Designing a minibinder for the chaperone FliS

A lone tryptophan sits among leucines on the helical surface of our target, the flagellar secretion chaperone FliS from a Phycisphaerae bacterium. The starting binder has 73 residues and lays four helices against this protein. All structures and binding effects here are computed, not measured, and may be mistaken.

Target sequence: MSQYDKAKSEYLRTKILTASPEELQLMLYDGAIKFTEEARLAISEGRLEEAHAASVRAQNIVLELSSSLDHEAEPELCGKLASLYNFIYRRLIEGNVKRDAAALEDALKILTYQRETWEMLMAKLAAQKKADQAEVEDGNPAEEPAERPSLSLSV

Starting binder: MDEIEDFFDIFRDLLDAADKDIDYVFKYVAKDPEGFKDLLLRLLDEALDEEEDDDDDDDGDGLDSFASFLEKA

Computed backbone of the complex, before any changes:
């Protein structure tokens, strides 16, 4: 292993080990997209062993994402996400087994939308943290009237 | 495949749920982040093995390609 490869691998390990859960999930979405694109390119170029290896890596990412769903705590949300991951997984298998670029494109399309949605969710999280920090600095007390549930005039 | 259009409803539902409770989406869809770390570390190890299989003059594309998707996070 070259000195360059050793230094880069240590940097990447540290990045993975110190990442937040939402950053890890974004890394997995980006990885799944990358490996699916690699599989599609390899199929088009007749590099079938490389196509298979890339597809399996994408499949393993999708399986890990699916296995991380807390179905007992949130069965409806997790059921919807499980169906989405199952669709991606099936397309990845079909694309690999049948050399079917259209199946891989379907998987890519959904992964890309999921990744973009996750990025928007992370931006919302960052905005909420900034608002919370500004509230502390502003000294705005969170005094809620115990007599009214809100400023709404209706129940 | 008409299933793809059905999945757009899921993406909207995620964003709507986050507007009500931002932690809700992060809490229930990533139950085991240690598994995420383990998988990413294994993928990194596989990329390193591919670099050792290539000749010195070839590229190192495997590790550099692997690094590109991690830099986004």
């Amino acid at each position: 292993m070259s000195q360059y490869d050793k230094a880069k691998s240590e940097y990447l390990r540290t990045k993975i080990l110190t990442a937040s859960p939402e950053e890890l999930q974004l890394m997995l979405y980006d990885g799944a997209i990358k490996f699916t694109e690699e599989a599609r390119l390899a199929i088009s170029e007749g590099r079938l062993e490389e196509a298979h290896a890339a597809s399996v890596r994408a499949q393993n990412i999708v399986l890990e994402l699916s296995s991380s769903l807390d179905h007992e705590a949130e069965p409806e949300l997790c059921g919807k996400l499980a169906s989405l991951y199952n669709f991606i997984y099936r397309r990845l298998i079909e694309g690999n087994v049948k050399r079917d670029a259209a199946a891989l494109e379907d998987a890519l399309k959904i992964l890309t939308y999921q990744r973009e949605t996750w990025e928007m969710l992370m931006a919302k999280l960052a905005a909420q943290k900034k608002a919370d920090q500004a509230e502390v600095e502003d000294g705005n007390p969170a005094e809620e009237p115990a007599e009214r549930p809100s400023l709404s005039l209706s129940v | 495949m008409d299933e793809i259009e059905d999945f757009f409803d899921i993406f909207r539902d995620l964003l709507d749920a986050a507007d009500k409770d931002i932690d809700y989406v992060f809490k229930y869809v990533a139950k085991d982040p240690e598994g995420f770390k383990d998988l990413l570390l294994r993928l990194l190890d596989e990329a390193l093995d591919e670099e050792e299989d290539d000749d010195d003059d070839d590229d190192g594309d495997g590790l550099d390609s692997f690094a590109s998707f991690l830099e986004k996070a």

That tryptophan is target W118. Swaps always refer to the binder, and each mutant is made from, and compared with, the best design so far.

1. Is predicted binding better after E3D/G35R, or not? Prediction: not better, about the same. In binder helix 1, the shorter D3 gives up the contact with target F87. In helix 3, G35 only grazes target E64, whereas R35 forms a salt bridge with it. The loss and gain may cancel, or both may matter little. The starting design stays.

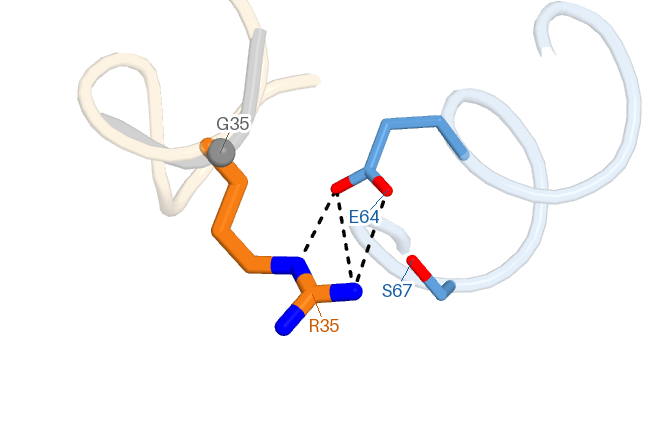
G35R beside target E64 and S67, with the old side chain gray, the new one orange and target residues blue. Throughout, dashed lines are the polar contacts of just the one model drawn; the text counts only contacts that most of the models share.

2. Does L70V/E71M retain less predicted affinity than the best design so far? Prediction: no, it holds more. In helix 4, V70 keeps target L12 and M27 and trades I16 for K15. E71 hardly reaches target K15, while M71 lies against target Y11 and L12. Covering these greasy side chains with methionine plausibly helps, though neither swap is tested alone. Both are carried forward.

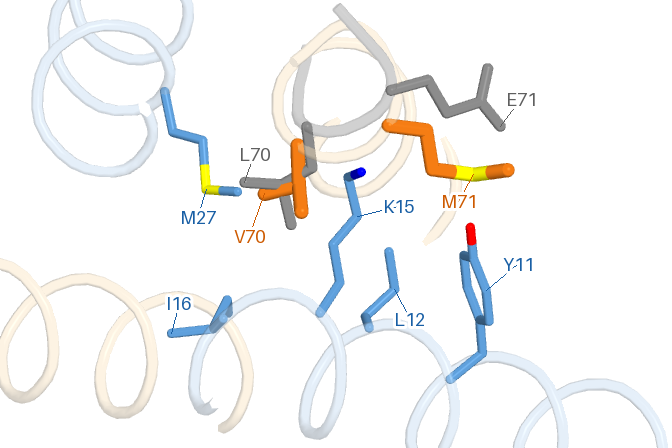
L70V/E71M with target Y11, L12, K15, I16 and M27.

3. Is F36N/L44V expected to be beneficial, detrimental or neutral? Prediction: detrimental. Binder F36, in helix 3, nestles among target L24, Q25, L28, E64, L65 and S68. N36 makes hydrogen bonds there but leaves L24 and L65, and V44 loses target L12. The new polar bonds probably cannot repay the lost hydrophobic packing. Neither swap is kept.

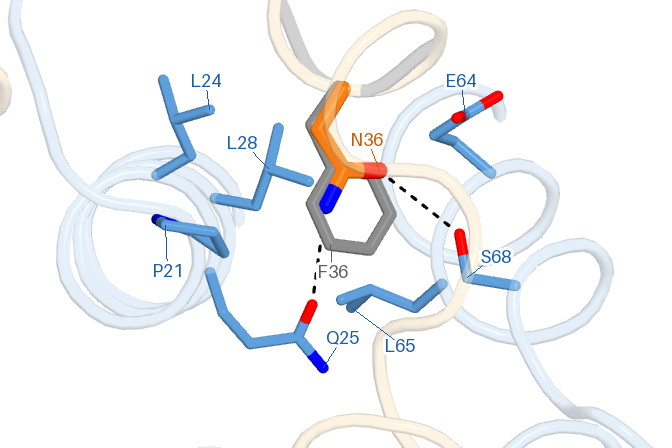
F36N among target L24, Q25, L28, E64, L65 and S68.

4. Does F8V/F26Y/L43M gain or lose predicted affinity? Prediction: neither, it is about unchanged. Binder V8 still meets target Y113, and M43 holds target F35 and I61 while releasing R57. In helix 2, Y26 keeps target L125 but loses E22, W118, L121 and M122. The contacts do not explain why this costs so little. The swaps are left behind.

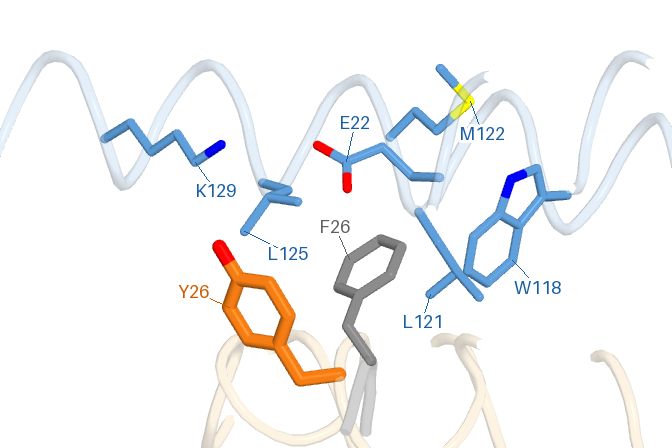
F26Y near target E22, W118, L121, M122 and L125.

5. Is modelled binding better after L48F/S68A/F69Y, or not? Prediction: not, it is worse. Binder F48 spreads from target S9 onto D5, K8 and L12, and A68 loses a faint touch on target K34. In helix 4, Y69 keeps target D30 and K34 but leaves G31 and F35, perhaps because its hydroxyl fits poorly in that tight spot. None is kept.

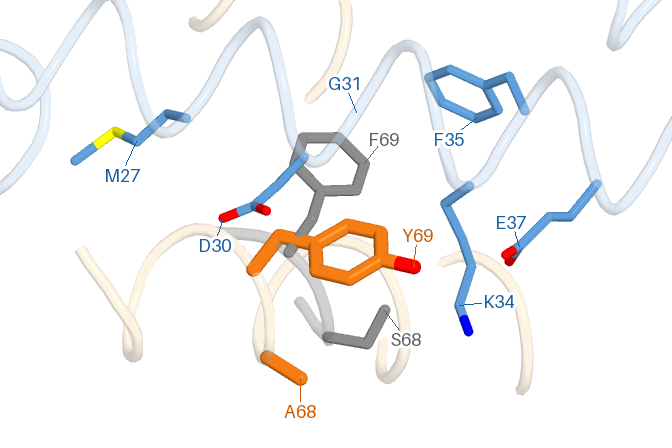
F69Y/S68A with target D30, G31, K34 and F35.

6. Does Y28V/V29A/K31G retain less predicted affinity than the best design so far? Prediction: no, about the same. These swaps trim the end of helix 2 and the next loop. V28 loses target L77 and G31 stops packing against target D70, but A29 still meets target W118. Their backbone hydrogen bonds to target D70 and S68 survive, which may explain the tolerance. The mutant is not adopted.

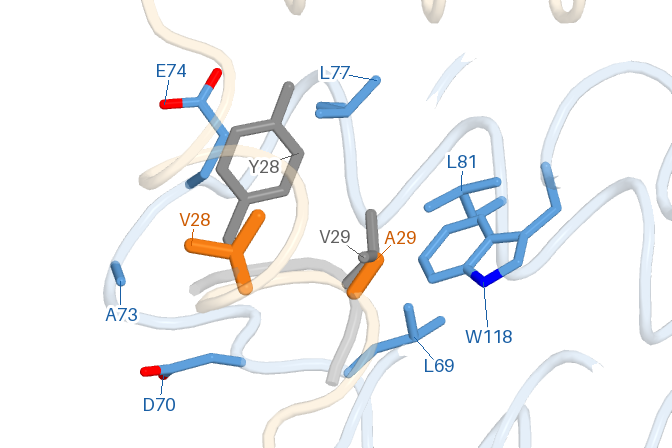
Y28V/V29A near target D70, E74, L77 and W118.

7. Is L43F/L44P expected to be beneficial, detrimental or neutral? Prediction: strongly detrimental. Binder F43 keeps target F35 and I61 but loses R57. P44 abandons target L12 and R13 for F35 and R57. Proline lacks the backbone NH that a helix needs, so distortion of helix 3 is a likely contributor. Both are dropped.

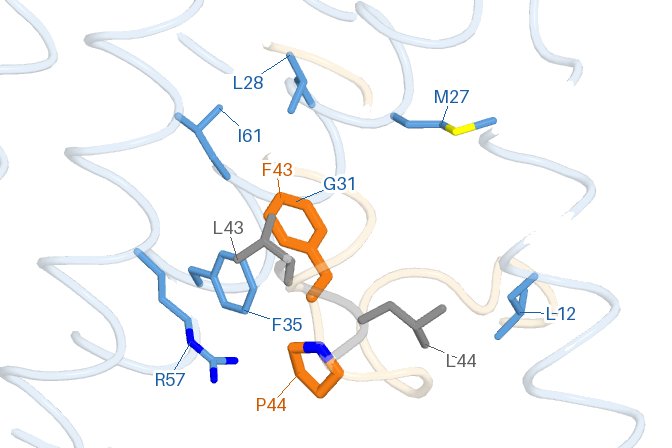
L43F/L44P with target L12, F35, R57 and I61.

8. Does Y28E/L44I gain or lose predicted affinity? Prediction: it loses. Binder E28 keeps its backbone bond to target D70 but leaves L77 and C78, and brings negative charge near target D70 and E74. I44 adds target I16 to L12 and R13, although its branched side chain suits a helix less well than leucine. Either could be costly, and neither stays.

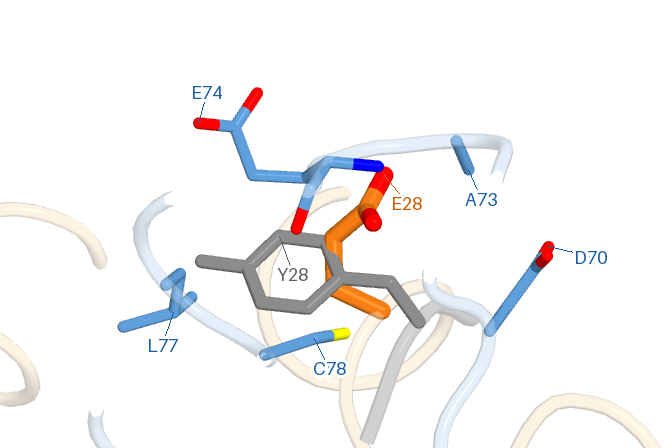
Y28E beside target D70, A73, E74, L77 and C78.

9. Is computed binding better after I22M/V29L/L41W, or not? Prediction: no, it is worse. In the loop before helix 2, M22 keeps target K124 and L125 but loses L121 and Q128. Binder L29 adds target L81, and W41 adds target L17. The extra bulk may cause crowding, but the contacts single out no cause. All are set aside.

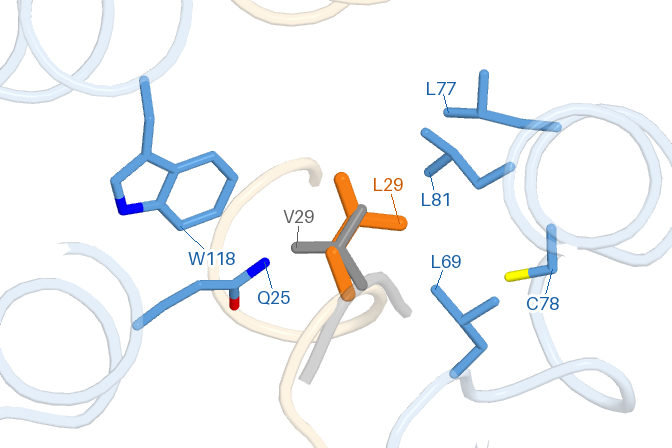
V29L near target L69, L81 and W118.

10. Does D23W/L43W retain less predicted affinity than the best design so far? Prediction: yes, it retains less. At the start of helix 2, W23 exchanges a hydrogen bond to target Q128 for packing on L125 and K129. Binder W43 keeps target F35 and I61, gains L28 and loses R57. Its broad ring may fit this space less well than leucine or methionine. Neither is kept.

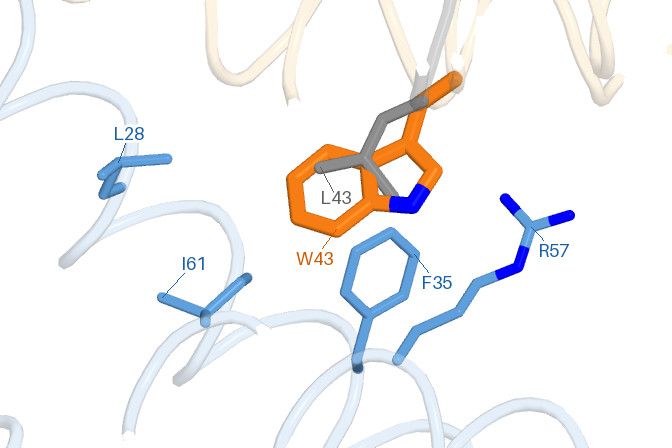
L43W among target L28, F35, R57 and I61.

11. Is L40F/A73V expected to be beneficial, detrimental or neutral? Prediction: detrimental. In helix 3, F40 meets the same target residues as leucine, I16, L24, M27 and L28, so the ring finds no new partner and may be cramped. At the binder's tip, V73 loses alanine's contact with target M27. Both are discarded.

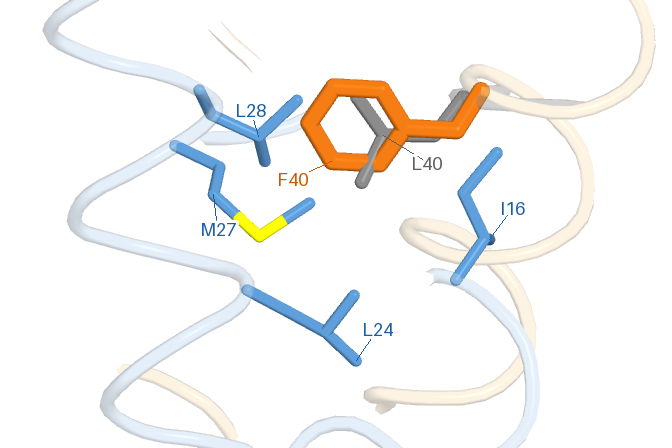
L40F against target I16, L24, M27 and L28.

12. Does A30T/L43W gain or lose predicted affinity? Prediction: it loses. Binder loop residue 30 only brushes the target, around Q25 and S68, as either alanine or threonine. W43 again holds target F35 and I61 without R57. A repeat loss with a different partner swap casts suspicion on the tryptophan. The mutant is dropped.

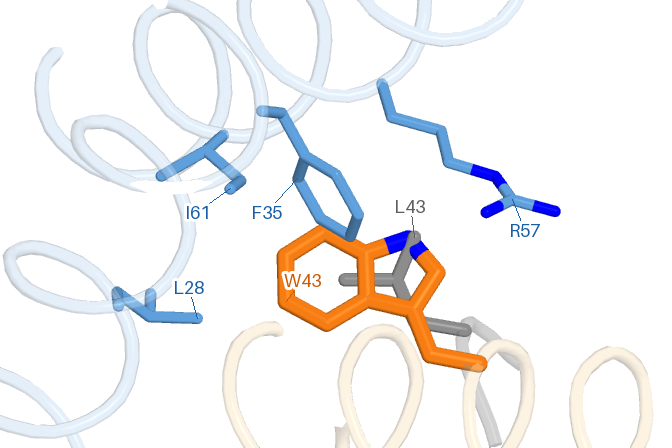
L43W with target L28, F35, R57 and I61.

13. Is predicted binding better after D23E/V29A/L39R, or not? Prediction: yes, better. Binder E23 loses the hydrogen bond to target Q128, and A29 stays on target W118. In helix 3, R39 keeps leucine's contacts with target L28, I61 and E64 and adds N60. Arginine's long stem can pack while its charge may complement E64, but no swap is isolated. All three are carried forward.

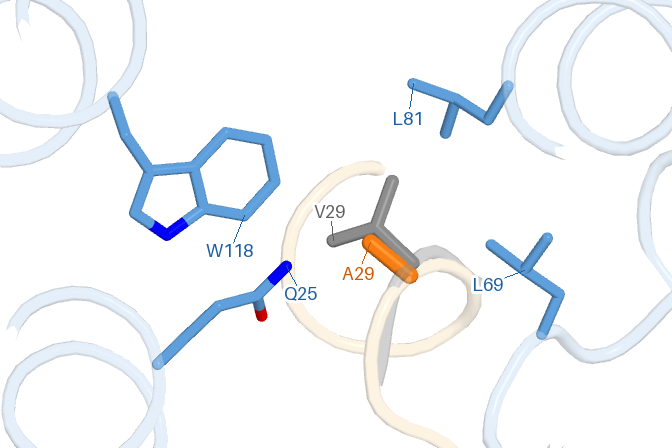
V29A near target Q25, L69, L81 and W118.

14. Does E51Q/M71F/K72E retain less predicted affinity than the best design so far? Prediction: yes, far less. The mutant cannot be placed reliably, so only the old contacts guide us. Q51 removes a like charge near target D5, and F71 puts a rigid ring where methionine meets target Y11 and L12. E72 could relieve repulsion from target R115, but reverses the charge that pairs with target D30. The cause is uncertain, and none is kept.

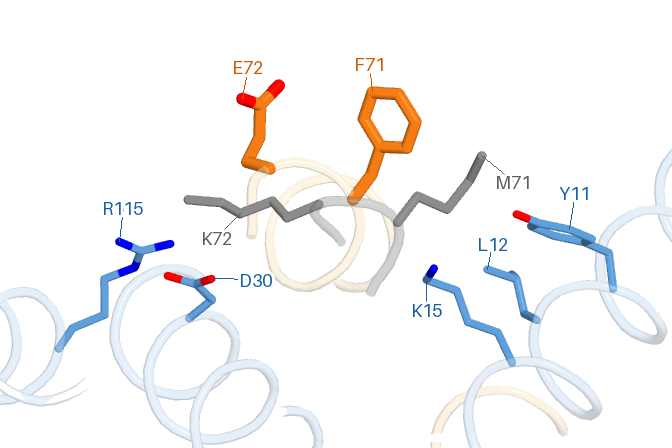
M71F/K72E laid onto the earlier design's pose, with target Y11, L12, D30 and R115.

15. Is L14T/L44F expected to be beneficial, detrimental or neutral? Prediction: strongly detrimental. No dependable binding arrangement emerges. Binder L14, in helix 1, lies against target L77, L81 and T117, a largely oily patch that small, polar threonine would probably cover poorly. F44 may also be too bulky beside target L12 and R13. Both are rejected.

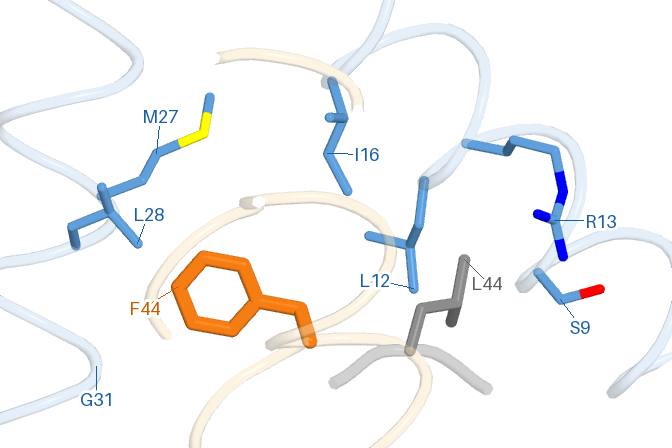
L44F laid onto the earlier design's pose, near target S9, L12, R13 and I16.

16. Does I22V/K37R gain or lose predicted affinity? Prediction: it gains. Binder V22 keeps target L125 and trades L121 for K124 and Q128. In helix 3, K37 hydrogen-bonds to the backbone of target L17, while R37 reaches the backbone of I16 and A19 too. Arginine's forked head suits the carbonyls exposed at a helix end, a plausible source of the pair's gain. Both are carried forward.

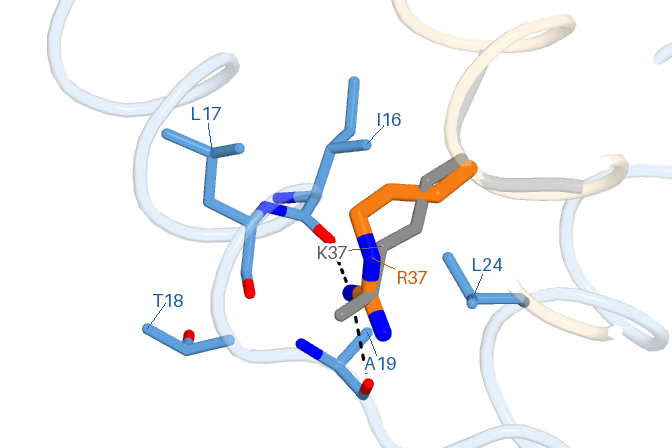
K37R beside target I16, L17, T18, A19 and L24.

17. Is modelled binding better after F36Y/L63Y, or not? Prediction: not, it is much worse. The model cannot settle on a complex. Y36 adds a hydroxyl to the ring lodged among target L24, L28 and L65, and Y63 enlarges the helix 4 residue lying on target D5 and K8. Together with F36N, this suggests that the pocket dislikes polar groups, though both come with other swaps. Neither stays.

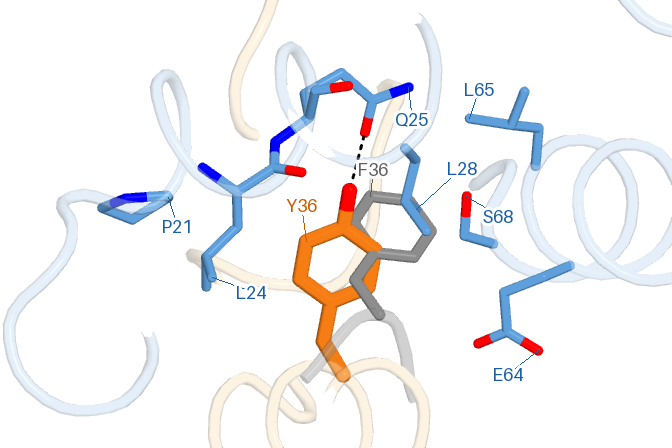
F36Y among target L24, Q25, L28, E64, L65 and S68.

18. Does L48E/S65R/M71E retain less predicted affinity than the best design so far? Prediction: yes, it retains less. Binder E48 gains a salt bridge with target R13. R65 replaces a hydrogen bond to target E38 with a salt bridge but approaches positive target R57. E71 keeps target Y11 and loses L12. Repulsion and lost hydrophobic cover may outweigh the new charge pairs. None is adopted.

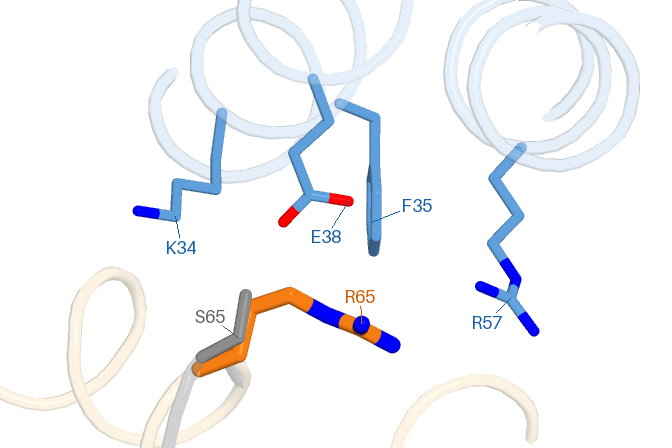
S65R with target K34, F35, E38 and R57.

19. Is V22T/Y24F/L44F expected to be beneficial, detrimental or neutral? Prediction: strongly detrimental. Binder T22 loses target Q128, and F24 still packs on target E74 and L77 but lacks the hydroxyl that bonds to E74. F44 adds target S9 to L12 and R13. Both mutants containing L44F fare very poorly, which suggests a bad fit without proving it. These swaps are dropped.

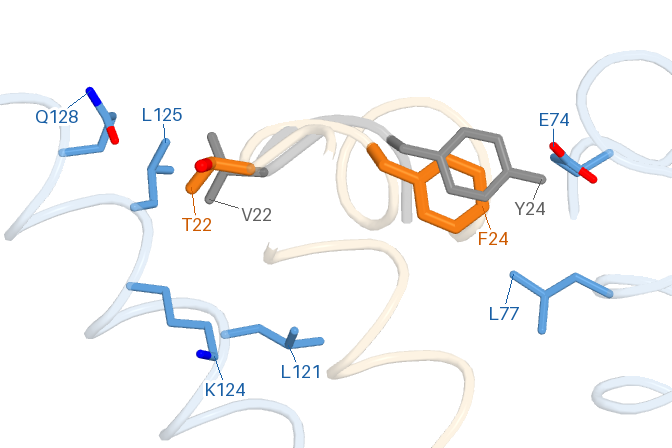
V22T/Y24F near target E74, L77, K124, L125 and Q128.

The best design overall is mutant 16, which carries I22V/D23E/V29A/K37R/L39R/L70V/E71M and is predicted to bind far better than the start, with a confidently modelled interface.

Final binder: MDEIEDFFDIFRDLLDAADKDVEYVFKYAAKDPEGFRDRLLRLLDEALDEEEDDDDDDDGDGLDSFASFVMKA

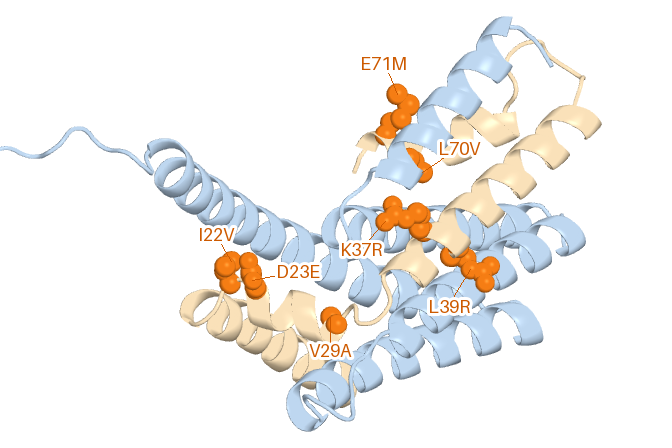
The final complex, with the target pale blue, the binder pale orange and side chains that differ from the start as orange spheres.

What does this target want? The predictions favor well-fitted hydrophobic side chains, above all along binder helix 3: F36 among target L24, L28 and L65, L40 on target I16 and M27, L43 on target F35 and I61, and L44 on target L12. Elsewhere, they favor L14 on target L81, F69 on target G31 and F35, and V70 with M71 around target L12. Binder F7 and F11 cover target L84 throughout but are never varied, and a small alanine at 29 suffices beside target W118.

Among polar contacts, the predictions favor binder R37 at the backbone of target I16, L17 and A19, R39 beside target N60 and E64, and Y24 bonded to target E74. They argue against polar groups at binder 36, large rings at 40, 43 and 44, and proline within helix 3. Every mutant that replaces L44 fares worse. Since swaps always come in groups, these preferences are inferences, but extra contacts or salt bridges alone do not reliably improve predicted binding.